Biochemist: This site on the DUF3805 domain-containing protein from Eubacteriales mixes aromatic and aliphatic side chains with charged and polar ones. How does a 74-residue minibinder cover the greasy patches while giving the polar groups partners?

The target is: MSGQQFNNGILQVYVPSGWMLFYGIDSDGNASPQKIHIYKDAQTELDIFSKAGITIRFYGKDEIFFSVRALYDNVCDLKPFKCGKHLWNGYTCTSFGYPYTMLVAKAGKVTFQVMILTENGDHKISLDDEDVRAILASIEACT

The starting binder is: MDERFKKKVKELIEKIEEAEENEKISEEEYRLLKQFIEDDPQLDYFIRKALKEVFKGKPYDLRDLLRFLKKFVK

This is the structural model for those sequences.
Amino acid sequence: MSGQQFNNGILQVYVPSGWMLFYGIDSDGNASPQKIHIYKDAQTELDIFSKAGITIRFYGKDEIFFSVRALYDNVCDLKPFKCGKHLWNGYTCTSFGYPYTMLVAKAGKVTFQVMILTENGDHKISLDDEDVRAILASIEACT
Amino acid sequence: MDERFKKKVKELIEKIEEAEENEKISEEEYRLLKQFIEDDPQLDYFIRKALKEVFKGKPYDLRDLLRFLKKFVK
């Protein structure tokens, strides 16, 4: 195991070797501790536009998660599955020609949403990849 | 900026315009569309980076966003 453990006081996740973690952006234009991108072979944050990766969004107990499933194309439900400590529910879909795997897990009073961009040009990842499973299995809320 | 991403922005513009032209956007439809945009990693990252400079972190509505996106794809 040659990757790194990430912990920002809200969530923790494993970042495999060769993947880059960077924060999403909040409404003020600052780094959002609740939205984390982990992209394979990324060298800068701009690789979000050209490579494949995983986005994790944390919803606290006072935040409402609601699904925009109805706005995606080619939705295909996944059978619920356990990975790490959570039961994941989700579907595959396309949006603007990009393929995604969308996953949601409730962890007590908080919710994790995971959006996997499975293909971008020649860059491909899958829910079944060892690294992707390791990332997903490692997601936990901080206590 | 990738030509694939520019095409994505053009398609988003069409989606927003179609929603406005066909019927008055309800509060629920607006919330869903905004969440749809914010869930997209590329769109959210692009828009939030650009909006900090343009809107100074202040609230924006769908028309403000549409105006900005149209300038980007020119």

Structural biologist: Binder helix 1 lies against target F96, helix 2 against target F66 and L71, and helix 3 against target I25 and F49. All structures and outcomes here are a model's predictions, plausible but unmeasured.

Biochemist: What comes of changing the binder's L to Y at position 33 and D to N at position 39?

Structural biologist: Predicted affinity rises, and this mutant becomes the incumbent. On helix 2, Y33 rests against target L71, which leucine only grazed. N39 keeps the hydrogen bond to target Q113 and adds one to target Y72. A neutral amide that both donates and accepts may suit this partly greasy spot, though either substitution could be responsible.

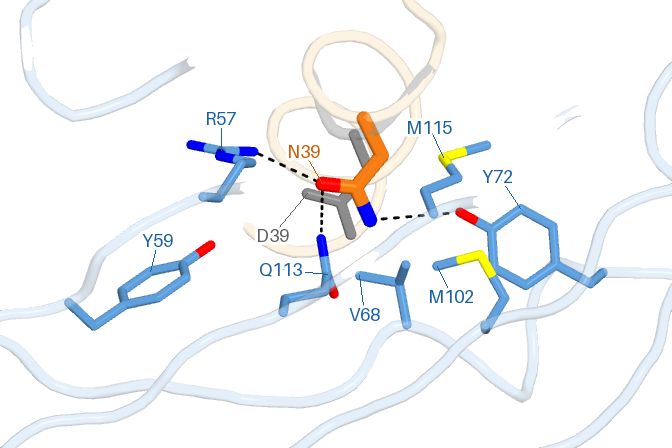
D to N at position 39, old side chain gray and new orange, with target residues including Y72 and Q113 in blue. Here and below, any dashes link polar atoms that lie close in one sampled model; the text follows the consensus of the predictions, so the two can differ.

Biochemist: And Q to L at position 42 with R to N at position 48, on helix 3?

Structural biologist: That is a predicted loss. L42 still touches target F49 but cannot make glutamine's hydrogen bond to the target I48 backbone. N48 leaves target S27 and bonds to the target I25 backbone. Losing the polar anchor at 42 may be the cost.

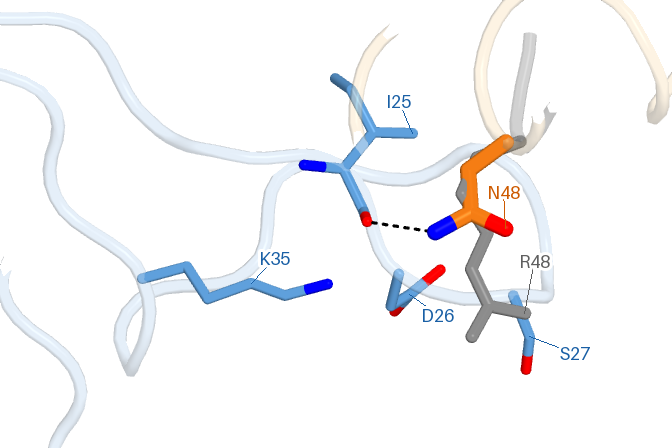
R to N at position 48, near target I25, D26 and S27.

Biochemist: On helix 1, what about K to A at position 8 and K to F at position 15?

Structural biologist: The mutant is expected to be a weaker binder. A8 still meets target F96 and Y98, whereas F15 gives up lysine's contact with target L71, including a hydrogen bond to its backbone. That makes position 15 the likelier cause.

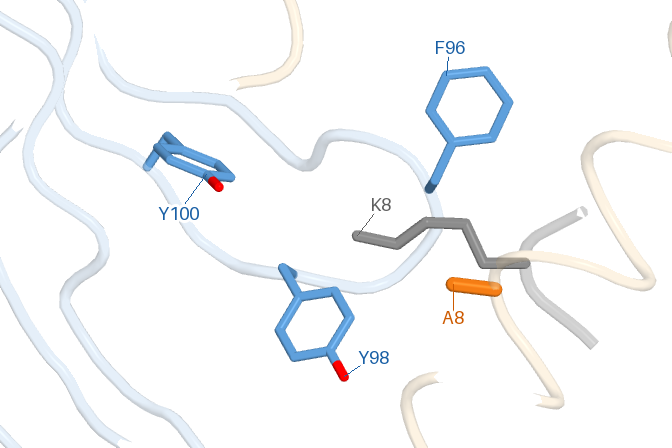
K to A at position 8, beside target F96 and Y98.

Biochemist: How about F to R at position 5 and K to D at position 49?

Structural biologist: Predicted affinity falls sharply, and no reliable binding arrangement emerges. Binder F5 covers target F49 in the incumbent, a job that probably suits a charged group poorly. Binder K49 only skims target I25, but its charge reversal may contribute.

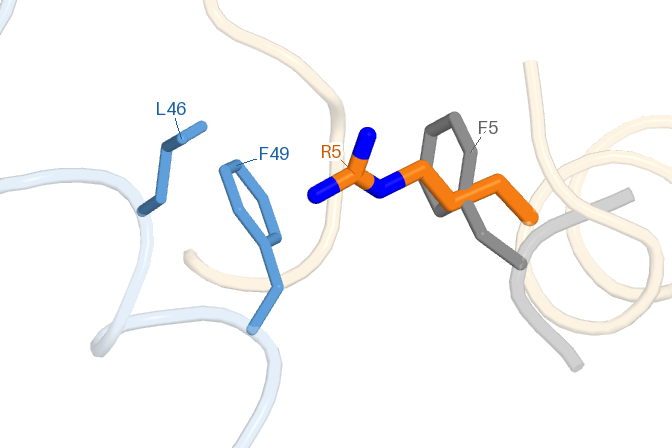
F to R at position 5, with target L46 and F49.

Biochemist: What follows from Y to I at position 33, K to L at position 34 and Y to R at position 45?

Structural biologist: Predicted affinity is lower. I33 loses target L71, and position 34 has no lasting contact either way. R45 gains a salt bridge to target E45 and touches target I48, but abandons tyrosine's contacts with target L46 and F49. The ion pair may not repay the lost nonpolar coverage.

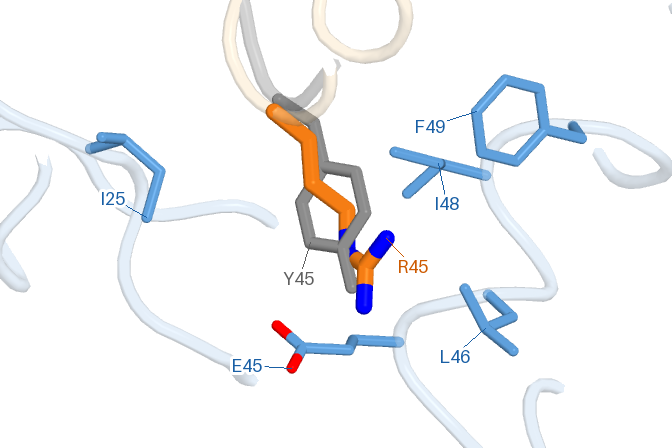
Y to R at position 45, among target E45, L46, I48 and F49.

Biochemist: And L to M at position 12, R to M at position 31 and D to T at position 44?

Structural biologist: A large predicted loss, with the binder's placement uncertain. In the incumbent, L12 meets target F96, R31 meets target F66, and D44 pairs with target K35. Threonine cannot keep that salt bridge, which is one possible cause.

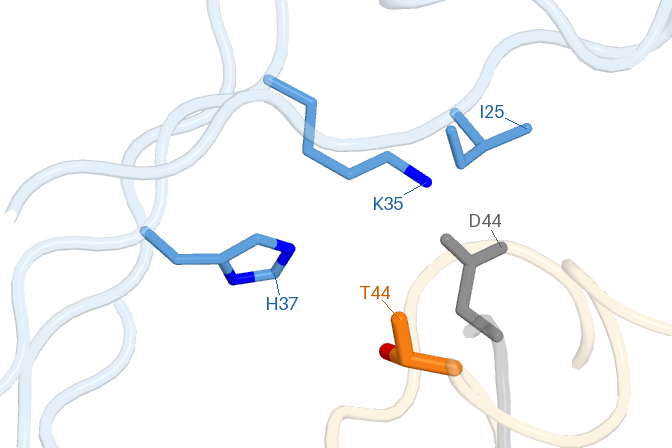
D to T at position 44, near target K35 and H37.

Biochemist: What about R to I at position 4, K to R at position 15 and P to M at position 41?

Structural biologist: They are predicted to destabilize the complex greatly, leaving no trustworthy geometry. Isoleucine cannot replace R4's hydrogen bond to target Y98, and arginine may disturb K15's bond to the target L71 backbone. P41 starts helix 3 against target H37 and I48, where methionine may not fit.

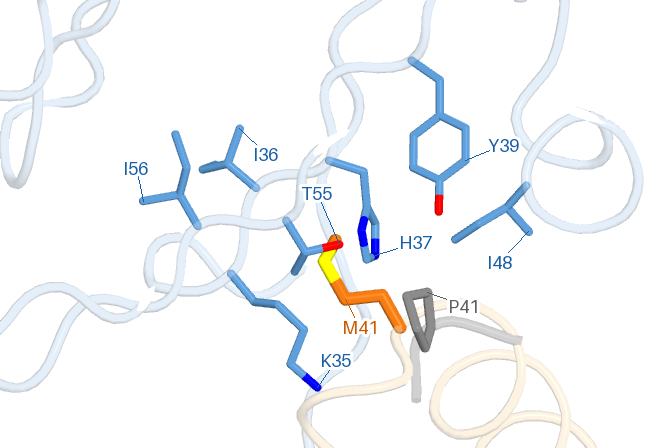
P to M at position 41, overlaid on the incumbent's pose, near target H37 and I48.

Biochemist: Suppose we take R to K at position 4, E to K at position 38 and R to N at position 48?

Structural biologist: Predicted affinity is about the same, so the incumbent stays. K4 touches target Y98 without the hydrogen bond, and position 38 remains at the fringe of target R57. N48 again bonds to the target I25 backbone. Its tolerance here points toward L42 as the earlier liability.

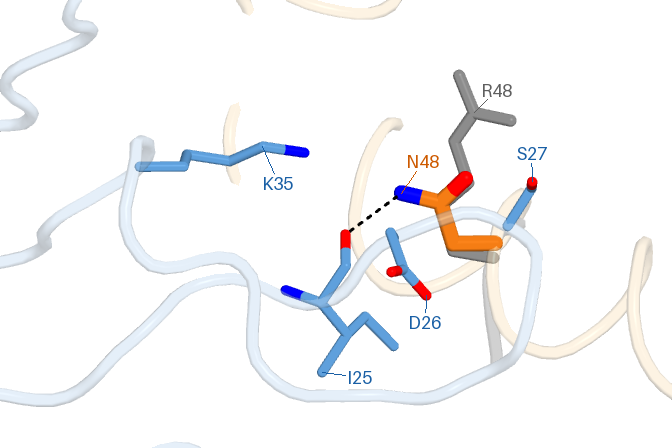
R to N at position 48, alongside target I25, D26 and S27.

Biochemist: And R to W at position 4 with F to V at position 36?

Structural biologist: Predicted affinity falls. W4 stays against target Y98 and reaches target G121. On helix 2, F36 spans target L71, Y72 and F96, while the smaller valine misses Y72. An underfilled hydrophobic pocket is a reasonable inference.

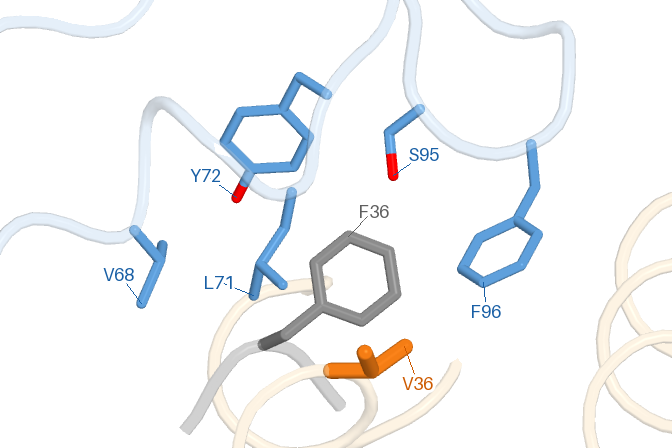
F to V at position 36, among target L71, Y72 and F96.

Biochemist: How do Y to L at position 33 and R to G at position 48 fare?

Structural biologist: Little predicted change, and neither is kept. L33 only brushes target L71, and G48 surrenders most of arginine's contact with the target loop from I25 to S27. Neither large side chain seems essential, which suggests that N39 matters more in the first gain.

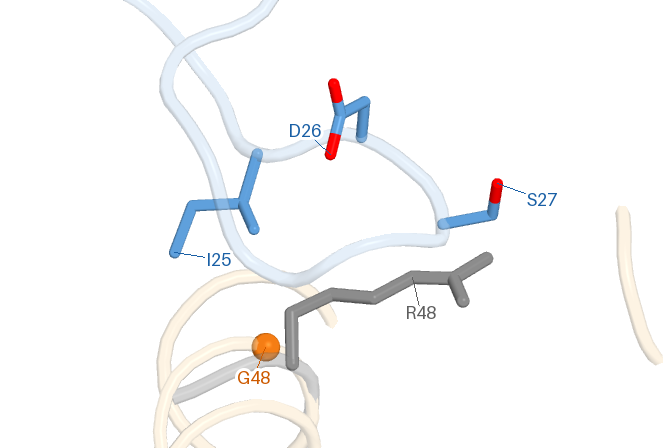
R to G at position 48, by target I25, D26 and S27.

Biochemist: What of K to M at position 8, L to H at position 32 and L to Y at position 43?

Structural biologist: This is expected to be a far weaker binder, and it cannot be placed with confidence. The incumbent's K8 and L43 touch target F96, while L32 covers target F66 and V68. Polar rings may be poor replacements for leucines on these oily surfaces.

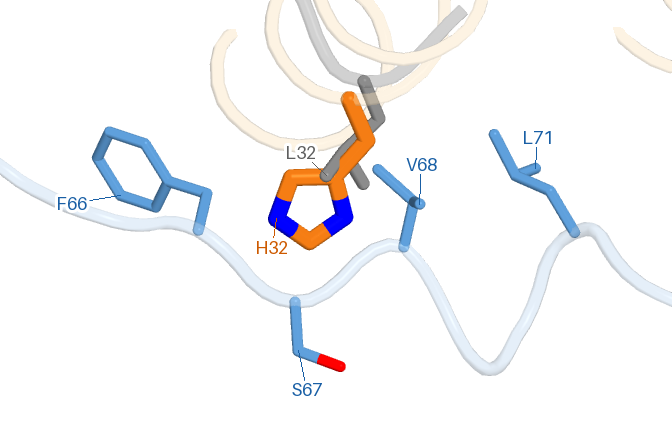
L to H at position 32, near target F66, V68 and L71.

Biochemist: And Y to I at position 33, D to L at position 40 and P to S at position 41?

Structural biologist: Predicted affinity is much lower, with no dependable structure. The incumbent's Y33 meets target L71, and its loop residue D40 lightly touches target F96 and Y100. Aspartate followed by proline often starts a helix well, so replacing both may unsettle helix 3 beside target H37 and I48.

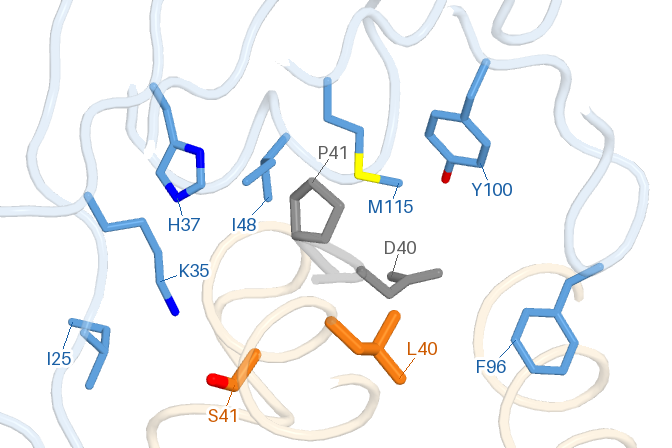
P to S at position 41 and D to L at position 40, overlaid on the incumbent's pose, with target H37, I48, F96 and Y100.

Biochemist: What happens with K to A at position 8, L to G at position 51 and K to G at position 56?

Structural biologist: Together they are predicted to stabilize the complex, and all three pass into the new incumbent. A8 keeps target F96 but releases target Y98. Position 51 in helix 3 stays off the interface, and loop residue G56 just reaches target S27. Nearby in the interface around A8, binder D2 now bonds to target Y98, and binder R4 switches to the target G97 backbone. The binder may settle differently, but the contacts single out no substitution.

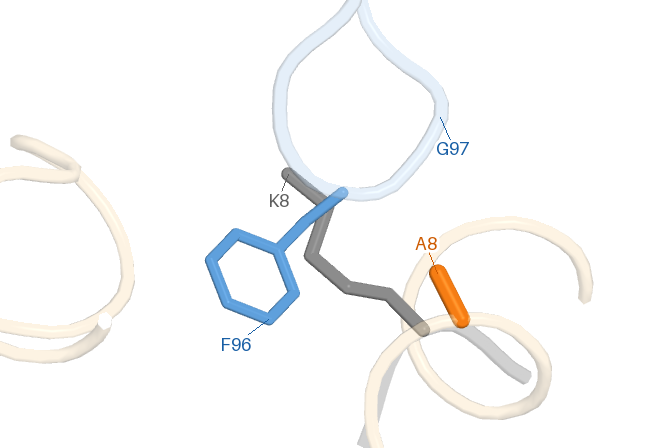
K to A at position 8, with the old binder overlaid on the new pose, near target F96 and G97.

Biochemist: From there, what about L to Y at position 32 and E to K at position 38?

Structural biologist: Predicted affinity falls steeply, and the docking becomes uncertain. The incumbent's L32 sits against target F66 and L71, where tyrosine may be too bulky. Binder E38 bonds through its backbone to target R57, whose charge might repel lysine, although an earlier mutant tolerates K38.

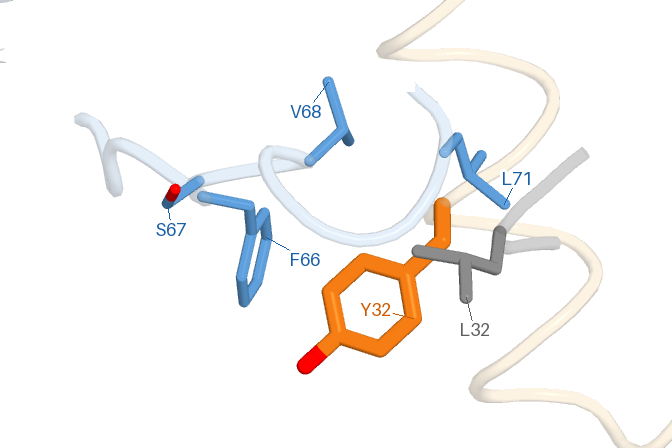
L to Y at position 32, beside target F66 and L71.

Biochemist: And R to A at position 31, L to Y at position 32 and K to Y at position 49?

Structural biologist: The predicted loss is large. Position 31 has no persistent contact before or after. Y32 retains target L71 but loses target F66, and Y49 retains target I25 but forfeits the salt bridge to target E45. Either could matter.

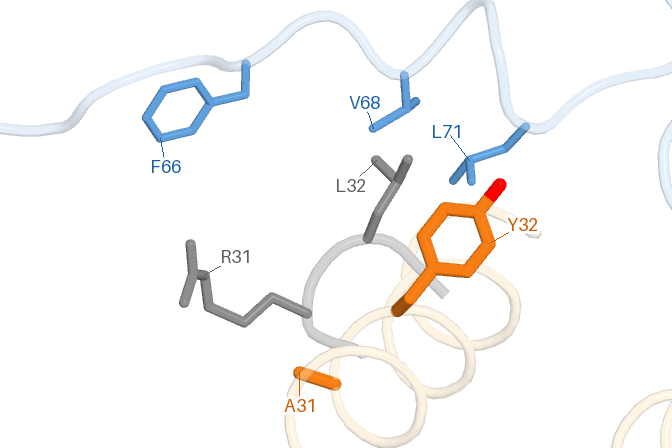
L to Y at position 32 and R to A at position 31, with target F66, V68 and L71.

Biochemist: How about E to K at position 38 with G to K at position 56?

Structural biologist: It is expected to be a much weaker binder. K38 loses the backbone hydrogen bond to target R57, K56 loses glycine's light touch on target S27, and binder F5 shifts from target F96 and Y98 to target F49. Since the two lysines coexist harmlessly in an earlier mutant, their cost probably depends on the surrounding sequence.

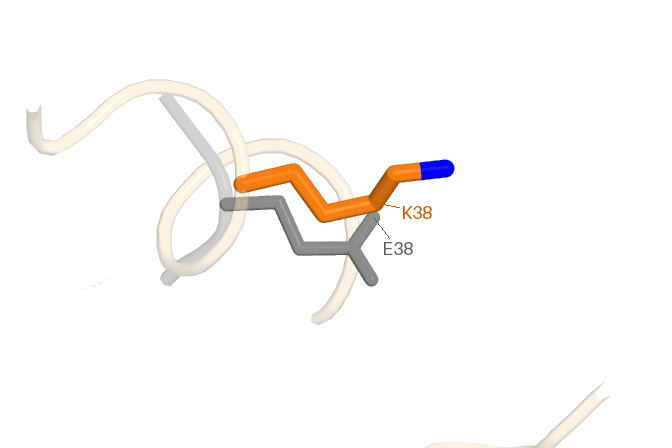
E to K at position 38, with no target residue near enough to draw.

Biochemist: What about R to Q at position 4, L to F at position 12 and I to V at position 37?

Structural biologist: Predicted affinity is far lower. Yet Q4 keeps the bond to the target G97 backbone, F12 still meets target F96, and V37 loses only a faint touch on that ring. These contacts explain little. Binder L32 also leaves target L71 and binder E38 loses its bond to target R57, so helix 2 may be displaced.

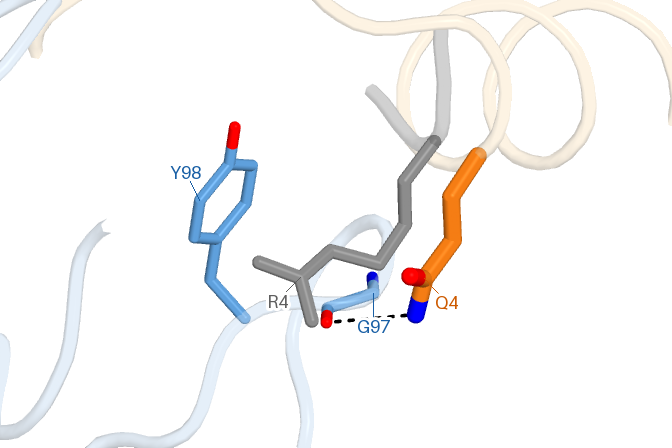
R to Q at position 4, near target G97 and Y98.

Biochemist: And D to N at position 2 with E to L at position 38?

Structural biologist: Predicted affinity is essentially unchanged, and the incumbent stands. N2 preserves the hydrogen bond to target Y98, and L38 preserves the backbone bond to target R57. Neither interaction appears to need a negative charge.

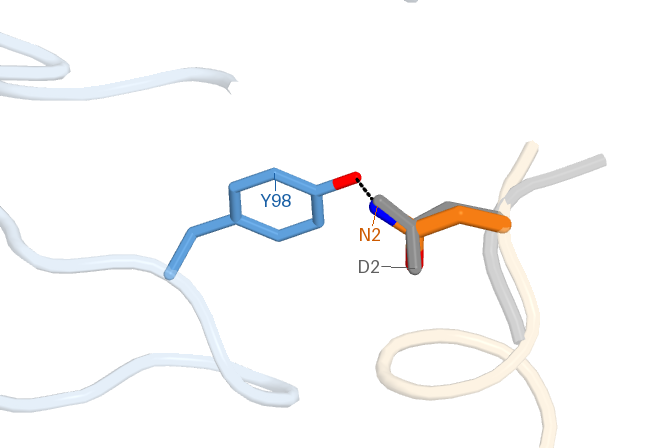
D to N at position 2, beside target Y98.

Biochemist: Which design is best overall?

Structural biologist: The incumbent, whose predicted affinity is higher than the starting binder's. It carries A8, Y33, N39, G51 and G56 as its substitutions: MDERFKKAVKELIEKIEEAEENEKISEEEYRLYKQFIENDPQLDYFIRKAGKEVFGGKPYDLRDLLRFLKKFVK

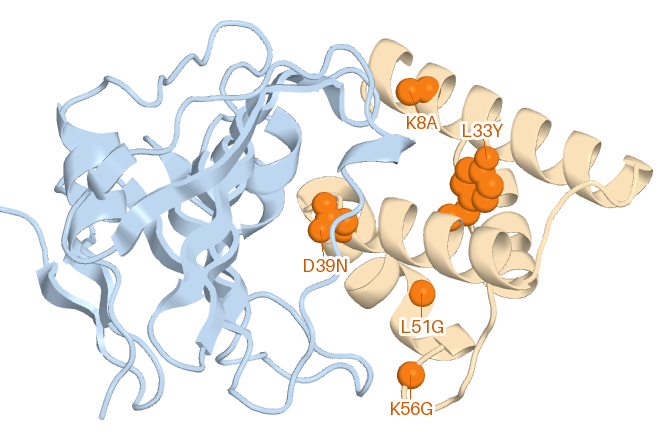
The whole final complex, target pale blue and binder pale orange, with side chains that differ from the start as orange spheres.

Biochemist: So what does this target want from a binder?

Structural biologist: The predictions favor well-fitted hydrophobic groups, though grouped substitutions leave individual roles inferred. Binder F5, L12, F36 and L43 surround target F96, with a full aromatic ring preferred at 36. Binder L32 covers target F66 and L71, and binder Y45 lays its ring against target I48 and F49. Binder D40 and P41 provide a compact start to helix 3.

Among polar contacts, they favor an amide at binder position 39 for target Y72 and Q113, an acid at 44 for target K35 and R57, and lysine at 49 for target E45. Binder positions 33 and 48 look more forgiving, and 38 accepts leucine.

They disfavor combinations that put polar rings at binder position 32, introduce charge at 5 or 45, enlarge 12 or 43, remove the amide at 42, or replace P41. In the final design, they also argue against placing lysines at both 38 and 56.